# Side-chain edits in a minibinder against OppF

The target, the oligopeptide transport ATP-binding protein OppF, presents a surface where leucine and aromatic side chains lie among arginines and exposed backbone groups. A binder must cover the nonpolar parts without stripping water from polar groups that it cannot pair with.

Target sequence: MTETLLEVEGLTRRFGSGRNVVTAVKDVSFTLARGEILAVVGESGSGKSTLARLILRLLPPTAGSIRFAGLGDITRLQGHKLRPFWQHVQAIFQDPFATFNQFFTVRRFLERSLGILDNPPEGREREEAISAALRAVGLEPSDVLMKWPHQLSGGQRQRLMIARALLLRPKLVIADEPTSMLDASLRVTVLNLLADLRREHEVSILFITHDLGQAFYLADRLLVMYRGEVVEHGPIEAVLSAPQHPYTQRLLADVPRLGSGRPKMTSPDRWAPRRVPAGE

Starting minibinder, 70 residues: DKEKYLNFFYYDDLIFFQMYEDYIDEDDLKEMAELVKNSIGADKEESEKLDKKYEKIMEKIEKKYEEDQQ

Predicted complex (target, then binder):
Amino acid sequence: MTETLLEVEGLTRRFGSGRNVVTAVKDVSFTLARGEILAVVGESGSGKSTLARLILRLLPPTAGSIRFAGLGDITRLQGHKLRPFWQHVQAIFQDPFATFNQFFTVRRFLERSLGILDNPPEGREREEAISAALRAVGLEPSDVLMKWPHQLSGGQRQRLMIARALLLRPKLVIADEPTSMLDASLRVTVLNLLADLRREHEVSILFITHDLGQAFYLADRLLVMYRGEVVEHGPIEAVLSAPQHPYTQRLLADVPRLGSGRPKMTSPDRWAPRRVPAGE
Amino acid sequence: DKEKYLNFFYYDDLIFFQMYEDYIDEDDLKEMAELVKNSIGADKEESEKLDKKYEKIMEKIEKKYEEDQQ
């Protein structure tokens, strides 16, 4: 339907040498369209986080290619030549305390983030952009700008990471387990903010999680990783209704489903809720 | 032997370090890592001092790059 933003082909990452080689990501291929949310799911050790770092170009691929709309092949770019790519790509990581330095106030963090842009807003325009981004995630600028990371709750810190993404107006966000350290009551808020990035700003999202319920809530398509490989890939509804790989079938068997008393939807079985239950 | 200091840094810093890799020596990384370590538990005044020192190192690195491009 829409144009392709990211093309990944044969992406491979090996660590070590000789007889001690470990292949963490093995021959992974997929595309991501503009404004699309693709969930990447799997258990610990599946290669999900390594894949995220390869696409962010924080970790060089051993083989394969990464192509990004408007830039072409970015696989072998090094150093400052990656700046045009990083202007369009932002990450939201699992641990907000690992996301920015403890000595940066919120204001300083957001101002420093603007440094990646070729023509960042300045003066009054900068102040307005920062304030708008914070308000968009439910943070009042006067309440948070002069605070340090330890003065924010975990939920506020994750909302701040989303505000940074809004401020920089990326084409792609890689969200690596963005809710896993949050209390269940706060997870839905973060997932809804990610949905807003796609809906309101046409941001494409690679959503990495071990939680299939969150994947079903947020994503258009699912990519299942097992031991470094993609073992299943498709639209969320197709994978839910007809999983082909035994690993995927096992993962789906663990996903909670609504009770049998719900009004019947078309085959296959009862539809899982579109939103994450508040208690998770 | 720069890799041992990278564990003390955040995403935005890692992006900066990759962009300026050839202009950051081990002493720069060590000093910046110490500033991050010293920020844990620092009050407002100390945090501002650490931030300023950190920024000066980054500006020095950026300047080395800019000079080499001429």

Both the structures and the outcomes described here come from computation, and neither has been measured. Each variant is made from the running best, initially the starting design, and compared with it.

## Methionine 19 to leucine

Met19, in binder helix 2, rests against target His80, Arg83, Trp86 and Ile116, and its backbone hydrogen-bonds to His80. Per the model, binding after the edit to leucine moves neither up nor down appreciably, so methionine stays. Leucine loses Ile116 but keeps the other neighbours, which suggests that either nonpolar side chain serves.

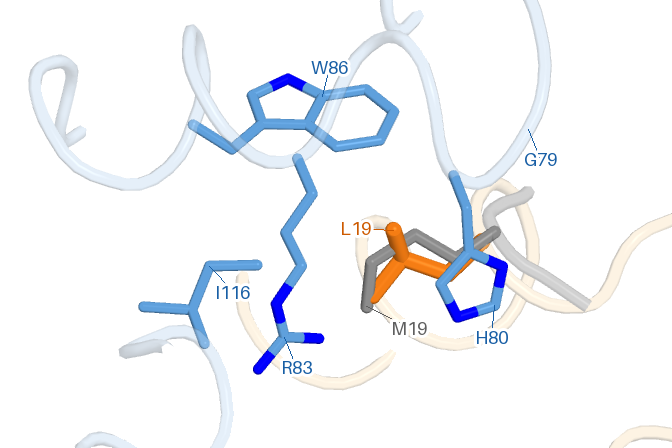
Methionine 19 to leucine, with the old side chain gray, the new one orange, and target residues including His80, Arg83, Trp86 and Ile116 blue. These views use one predicted model apiece and draw its polar contacts as dashes; a bond that most other predictions lack is treated as absent in the text.

## Aspartate 13 to glutamine and isoleucine 15 to methionine

In the same binder helix, Asp13 hydrogen-bonds to target Asn101 and forms a salt bridge with Arg112, while binder Ile15 touches target Leu58 and Trp86. With both edits included, the binder is predicted to underperform the running best badly, and neither is kept. The variant cannot be placed reliably on the target. Losing the charge opposite Arg112 is a plausible cause, but the edits are not tested separately.

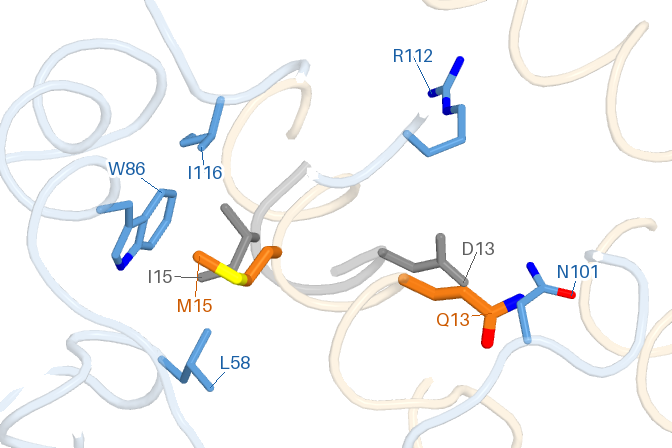
Aspartate 13 to glutamine and isoleucine 15 to methionine, with target Leu58, Trp86, Asn101 and Arg112.

## Glutamine 18 to leucine

Binder Gln18, also in helix 2, lies against target Leu58 and Trp86 and hydrogen-bonds to the backbone of Arg57. Set beside the running best, the leucine variant is stronger in predicted binding, and it is carried forward. Leucine gives up the hydrogen bond but retains both nonpolar neighbours, probably because it is cheaper to bury there than an amide.

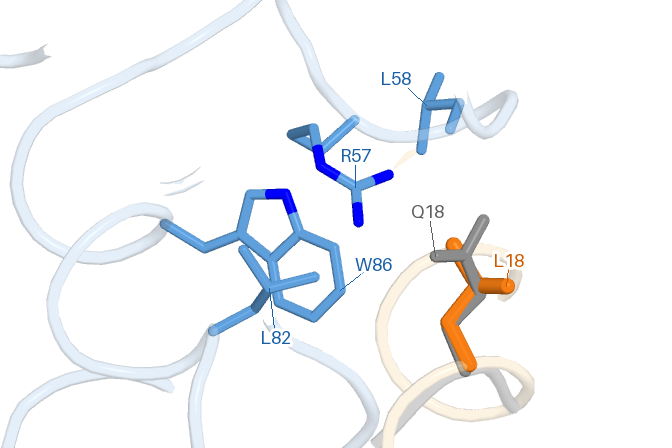
Glutamine 18 to leucine, beside target Arg57, Leu58 and Trp86.

## Tyrosine 10 to asparagine

Tyr10, in the binder loop before helix 2, lies along target Ala98, Thr99, Phe100 and Asn101. Once asparagine is in the sequence, affinity is expected to be higher, and this variant becomes the running best. Asn10 touches only Thr99 and Phe100, while binder Glu55 gains a salt bridge with target Arg112. A smaller polar residue may fit this stretch more easily, although the contacts do not settle the reason.

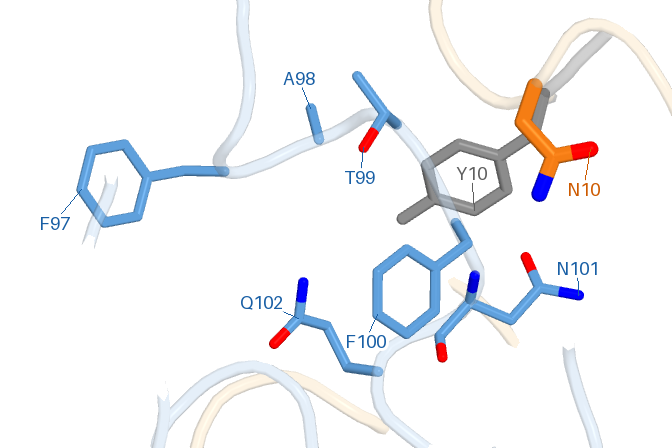
Tyrosine 10 to asparagine, along the target stretch from Phe97 to Gln102.

## Asparagine 10 to valine and leucine 14 to tryptophan

Binder Asn10 meets target Thr99 and Phe100, and Leu14 in binder helix 2 meets target Leu58. Assessed against the target, the variant with valine and tryptophan shows a large loss in computed affinity and is dropped. No dependable bound arrangement emerges. Tryptophan may crowd Leu58, or branched valine may suit the loop poorly.

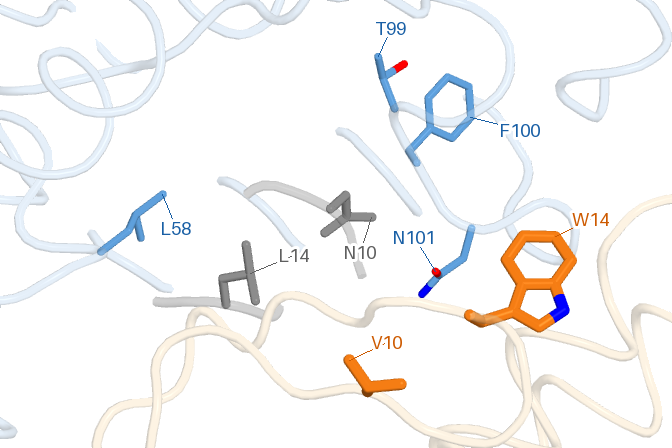
Asparagine 10 to valine and leucine 14 to tryptophan, laid onto the earlier design's pose, with target Leu58, Thr99 and Phe100.

## Tyrosine 11 to phenylalanine

Tyr11, in binder helix 2, sits among target Leu56, Leu58, Gln90, Ala91 and Phe93 and hydrogen-bonds to the backbone of Val89. Against the running best, the phenylalanine variant roughly ties on predicted affinity, and tyrosine remains. The ring keeps its neighbours without the hydrogen bond, implying that it matters more than the hydroxyl.

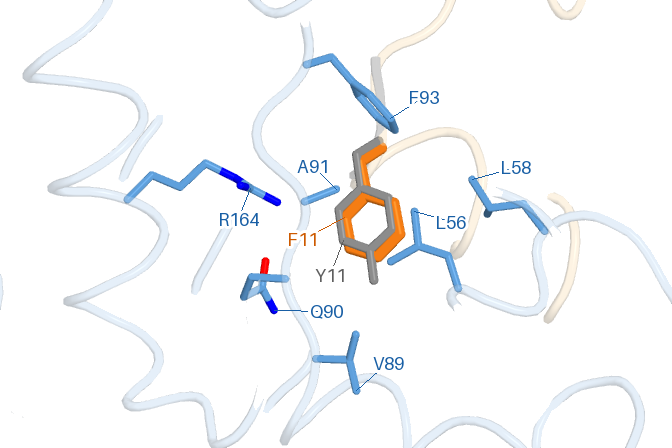
Tyrosine 11 to phenylalanine, among target Leu56, Leu58, Val89, Ala91 and Phe93.

## Aspartate 51 to phenylalanine

Asp51, in binder helix 4, touches target Phe103 and Phe104 and pairs with Arg108. Modelled binding after the edit to phenylalanine hardly moves, and the edit is not adopted. The ring contacts the same residues. Binder Glu48 now pairs with Arg108, while binder Glu55 loses its salt bridges, so gains and losses may cancel.

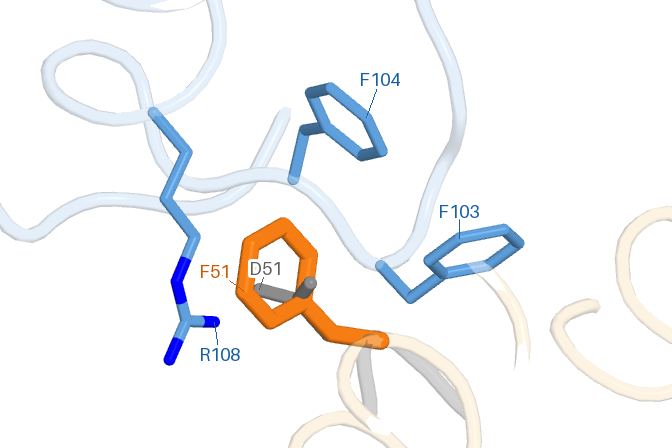
Aspartate 51 to phenylalanine, with target Phe103, Phe104 and Arg108.

## Aspartate 51 to glutamine and methionine 58 to tryptophan

Binder Asp51 again starts beside target Phe103, Phe104 and Arg108, while Met58, further along helix 4, leans on target Arg112. As long as both edits are included, the binder is predicted to outbind the running best, and both are carried forward. Gln51 keeps the phenylalanines without the salt bridge, and Trp58 only grazes Arg112. Binder Asp12, Phe16 and Val36 gain contacts with target Ser113, Gly115 and Phe103, respectively. The interface may seat more closely, but neither edit can take the credit alone.

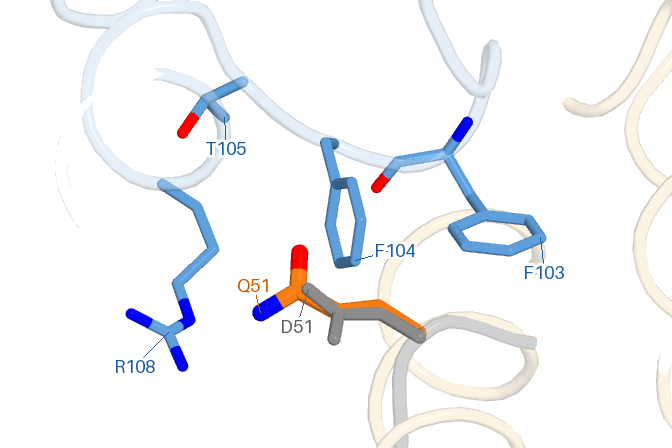
Aspartate 51 to glutamine, with target Phe103, Phe104, Thr105 and Arg108.

## Leucine 18 to valine

Binder Leu18 covers target Leu58 and Trp86. Compared with the running best, the valine variant is weaker in modelled binding, so leucine stays. Valine reaches the same partners, but its shorter side chain probably fills the space less well, and its branching near the backbone is less favorable in a helix.

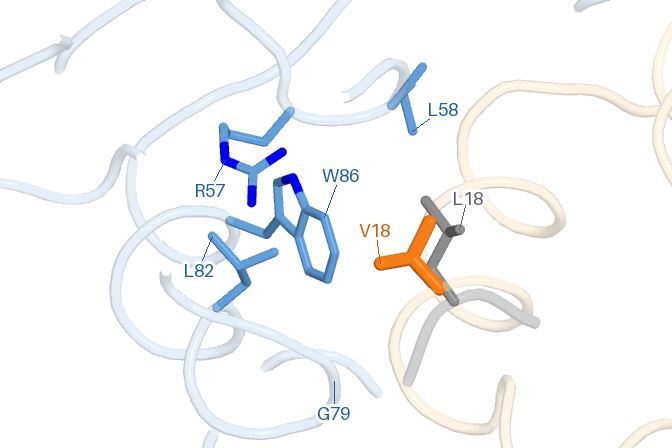
Leucine 18 to valine, near target Leu58, Leu82 and Trp86.

## Serine 39 to phenylalanine

Ser39, in binder helix 3, abuts target loop residues Gln102 and Phe103. With phenylalanine in its place, expected affinity is far lower, and serine is retained. The ring reaches target Phe103 and Trp148, but binder Val36 loses Phe103, and binder Asn10 and Asp13 lose their hydrogen bonds to target Thr99 and Asn101. The added bulk seems to shift the binder on its site.

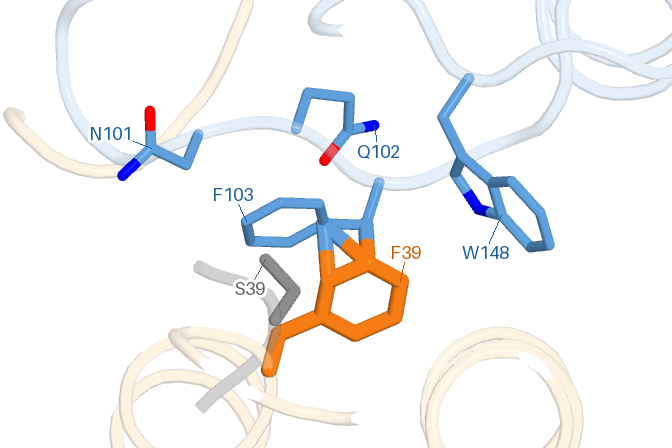
Serine 39 to phenylalanine, with target Gln102, Phe103 and Trp148.

## Serine 47 to methionine and tryptophan 58 to aspartate

In binder helix 4, Ser47 touches target Phe103 and Trp148, and binder Trp58 brushes target Arg112. Evaluated against the target, the variant with methionine and aspartate suffers a large loss in predicted affinity and is set aside. Met47 loses Trp148, and binder Asn10, Asp12 and Phe16 each lose an interaction. Asp58 forms salt bridges with target Arg108 and Arg112, so new charge pairs do not guarantee a gain. Either edit could be responsible.

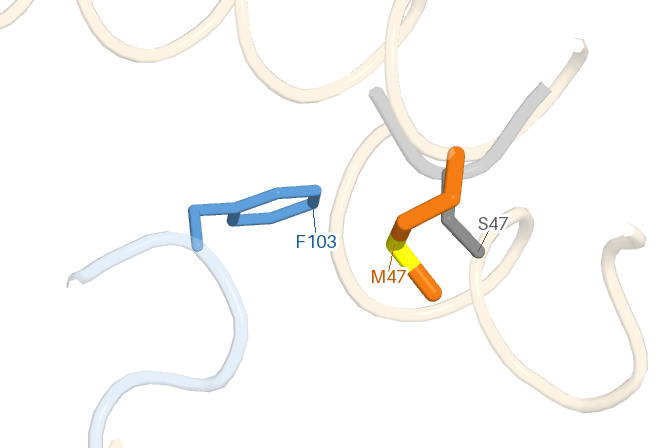
Serine 47 to methionine beside target Phe103, with the old binder laid onto the new pose.

## Tyrosine 11 to isoleucine and leucine 18 to tyrosine

Binder Tyr11 now contacts target Leu56, Leu58, Ala91, Phe93 and Arg164, and binder Leu18 contacts target Leu58 and Trp86. Against the running best, this variant loses heavily on computed affinity and is discarded. Ile11 keeps only Leu58 and Phe93, and Tyr18 loses Trp86. Poorer nonpolar coverage at either position, or both, is a likely cause.

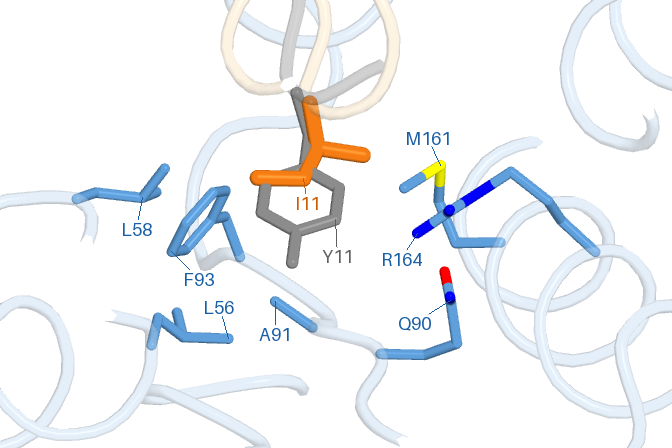
Tyrosine 11 to isoleucine, among target Leu56, Leu58, Ala91, Phe93 and Arg164.

## Serine 39 to leucine and lysine 44 to tyrosine

Binder Ser39 adjoins target Gln102 and Phe103, and Lys44 in binder helix 4 lies on target Trp148. Per the model, binding after these edits moves sharply downward, and neither is kept. Tyr44 still meets Trp148, but Leu39 loses Gln102 and binder Ser47 loses Phe103. The result is consistent with limited room at position 39, although the tyrosine may contribute.

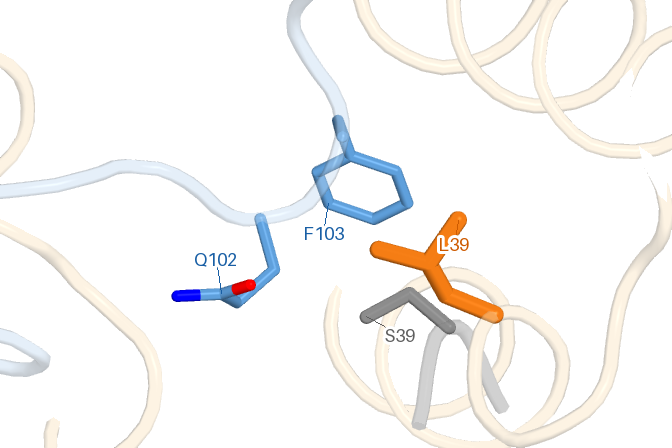
Serine 39 to leucine, beside target Gln102 and Phe103.

## Phenylalanine 16 to arginine

Phe16, in binder helix 2, rests on target Gly115. With arginine included, the binder is expected to track the running best closely, and phenylalanine stays. Arg16 hydrogen-bonds to the backbone of target Arg112 but also approaches its positive charge, effects that may offset each other.

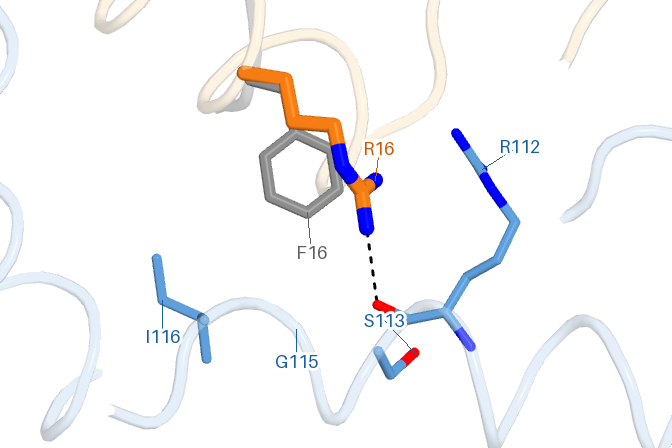
Phenylalanine 16 to arginine, with target Arg112, Ser113, Gly115 and Ile116.

## The resulting design and its site

The overall best design: DKEKYLNFFNYDDLIFFLMYEDYIDEDDLKEMAELVKNSIGADKEESEKLQKKYEKIWEKIEKKYEEDQQ

It carries tyrosine 10 to asparagine, glutamine 18 to leucine, aspartate 51 to glutamine and methionine 58 to tryptophan. Its predicted binding is far better than that of the starting design, and its interface is modelled with confidence.

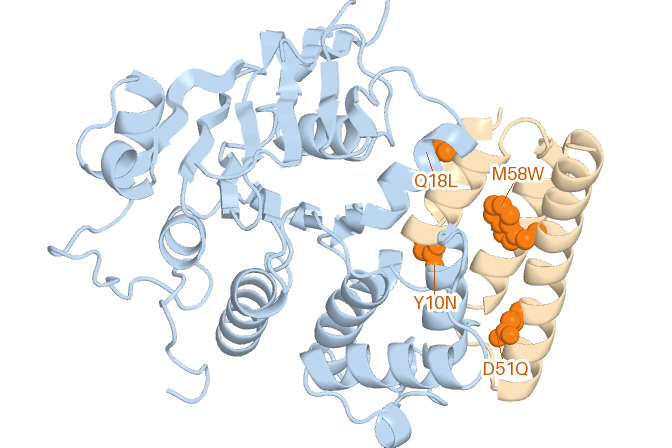
The whole final complex, with the target pale blue, the binder pale orange, and side chains that differ from the start as orange spheres.

The predictions favor a helix that covers the target's nonpolar patch around Leu58, Trp86 and Phe93, using an aromatic ring at binder position 11, leucine at 18, and methionine or leucine at 19. Alongside, binder Asp12 and Asp13 pair with target Arg164 and Arg112, and asparagine is preferred to tyrosine at 10. Binder helices 3 and 4 surround target Phe103, with a small serine favored at 39, and Gln51 and Trp58 favored as a pair. Binder positions 16 and 51 tolerate quite different side chains.

The predictions disfavor bulk at binder position 39 and shortening Leu18 to valine. On the less certain evidence of combined edits, they also argue against removing the ring at 11, neutralizing Asp13, or enlarging Leu14 or Ser47.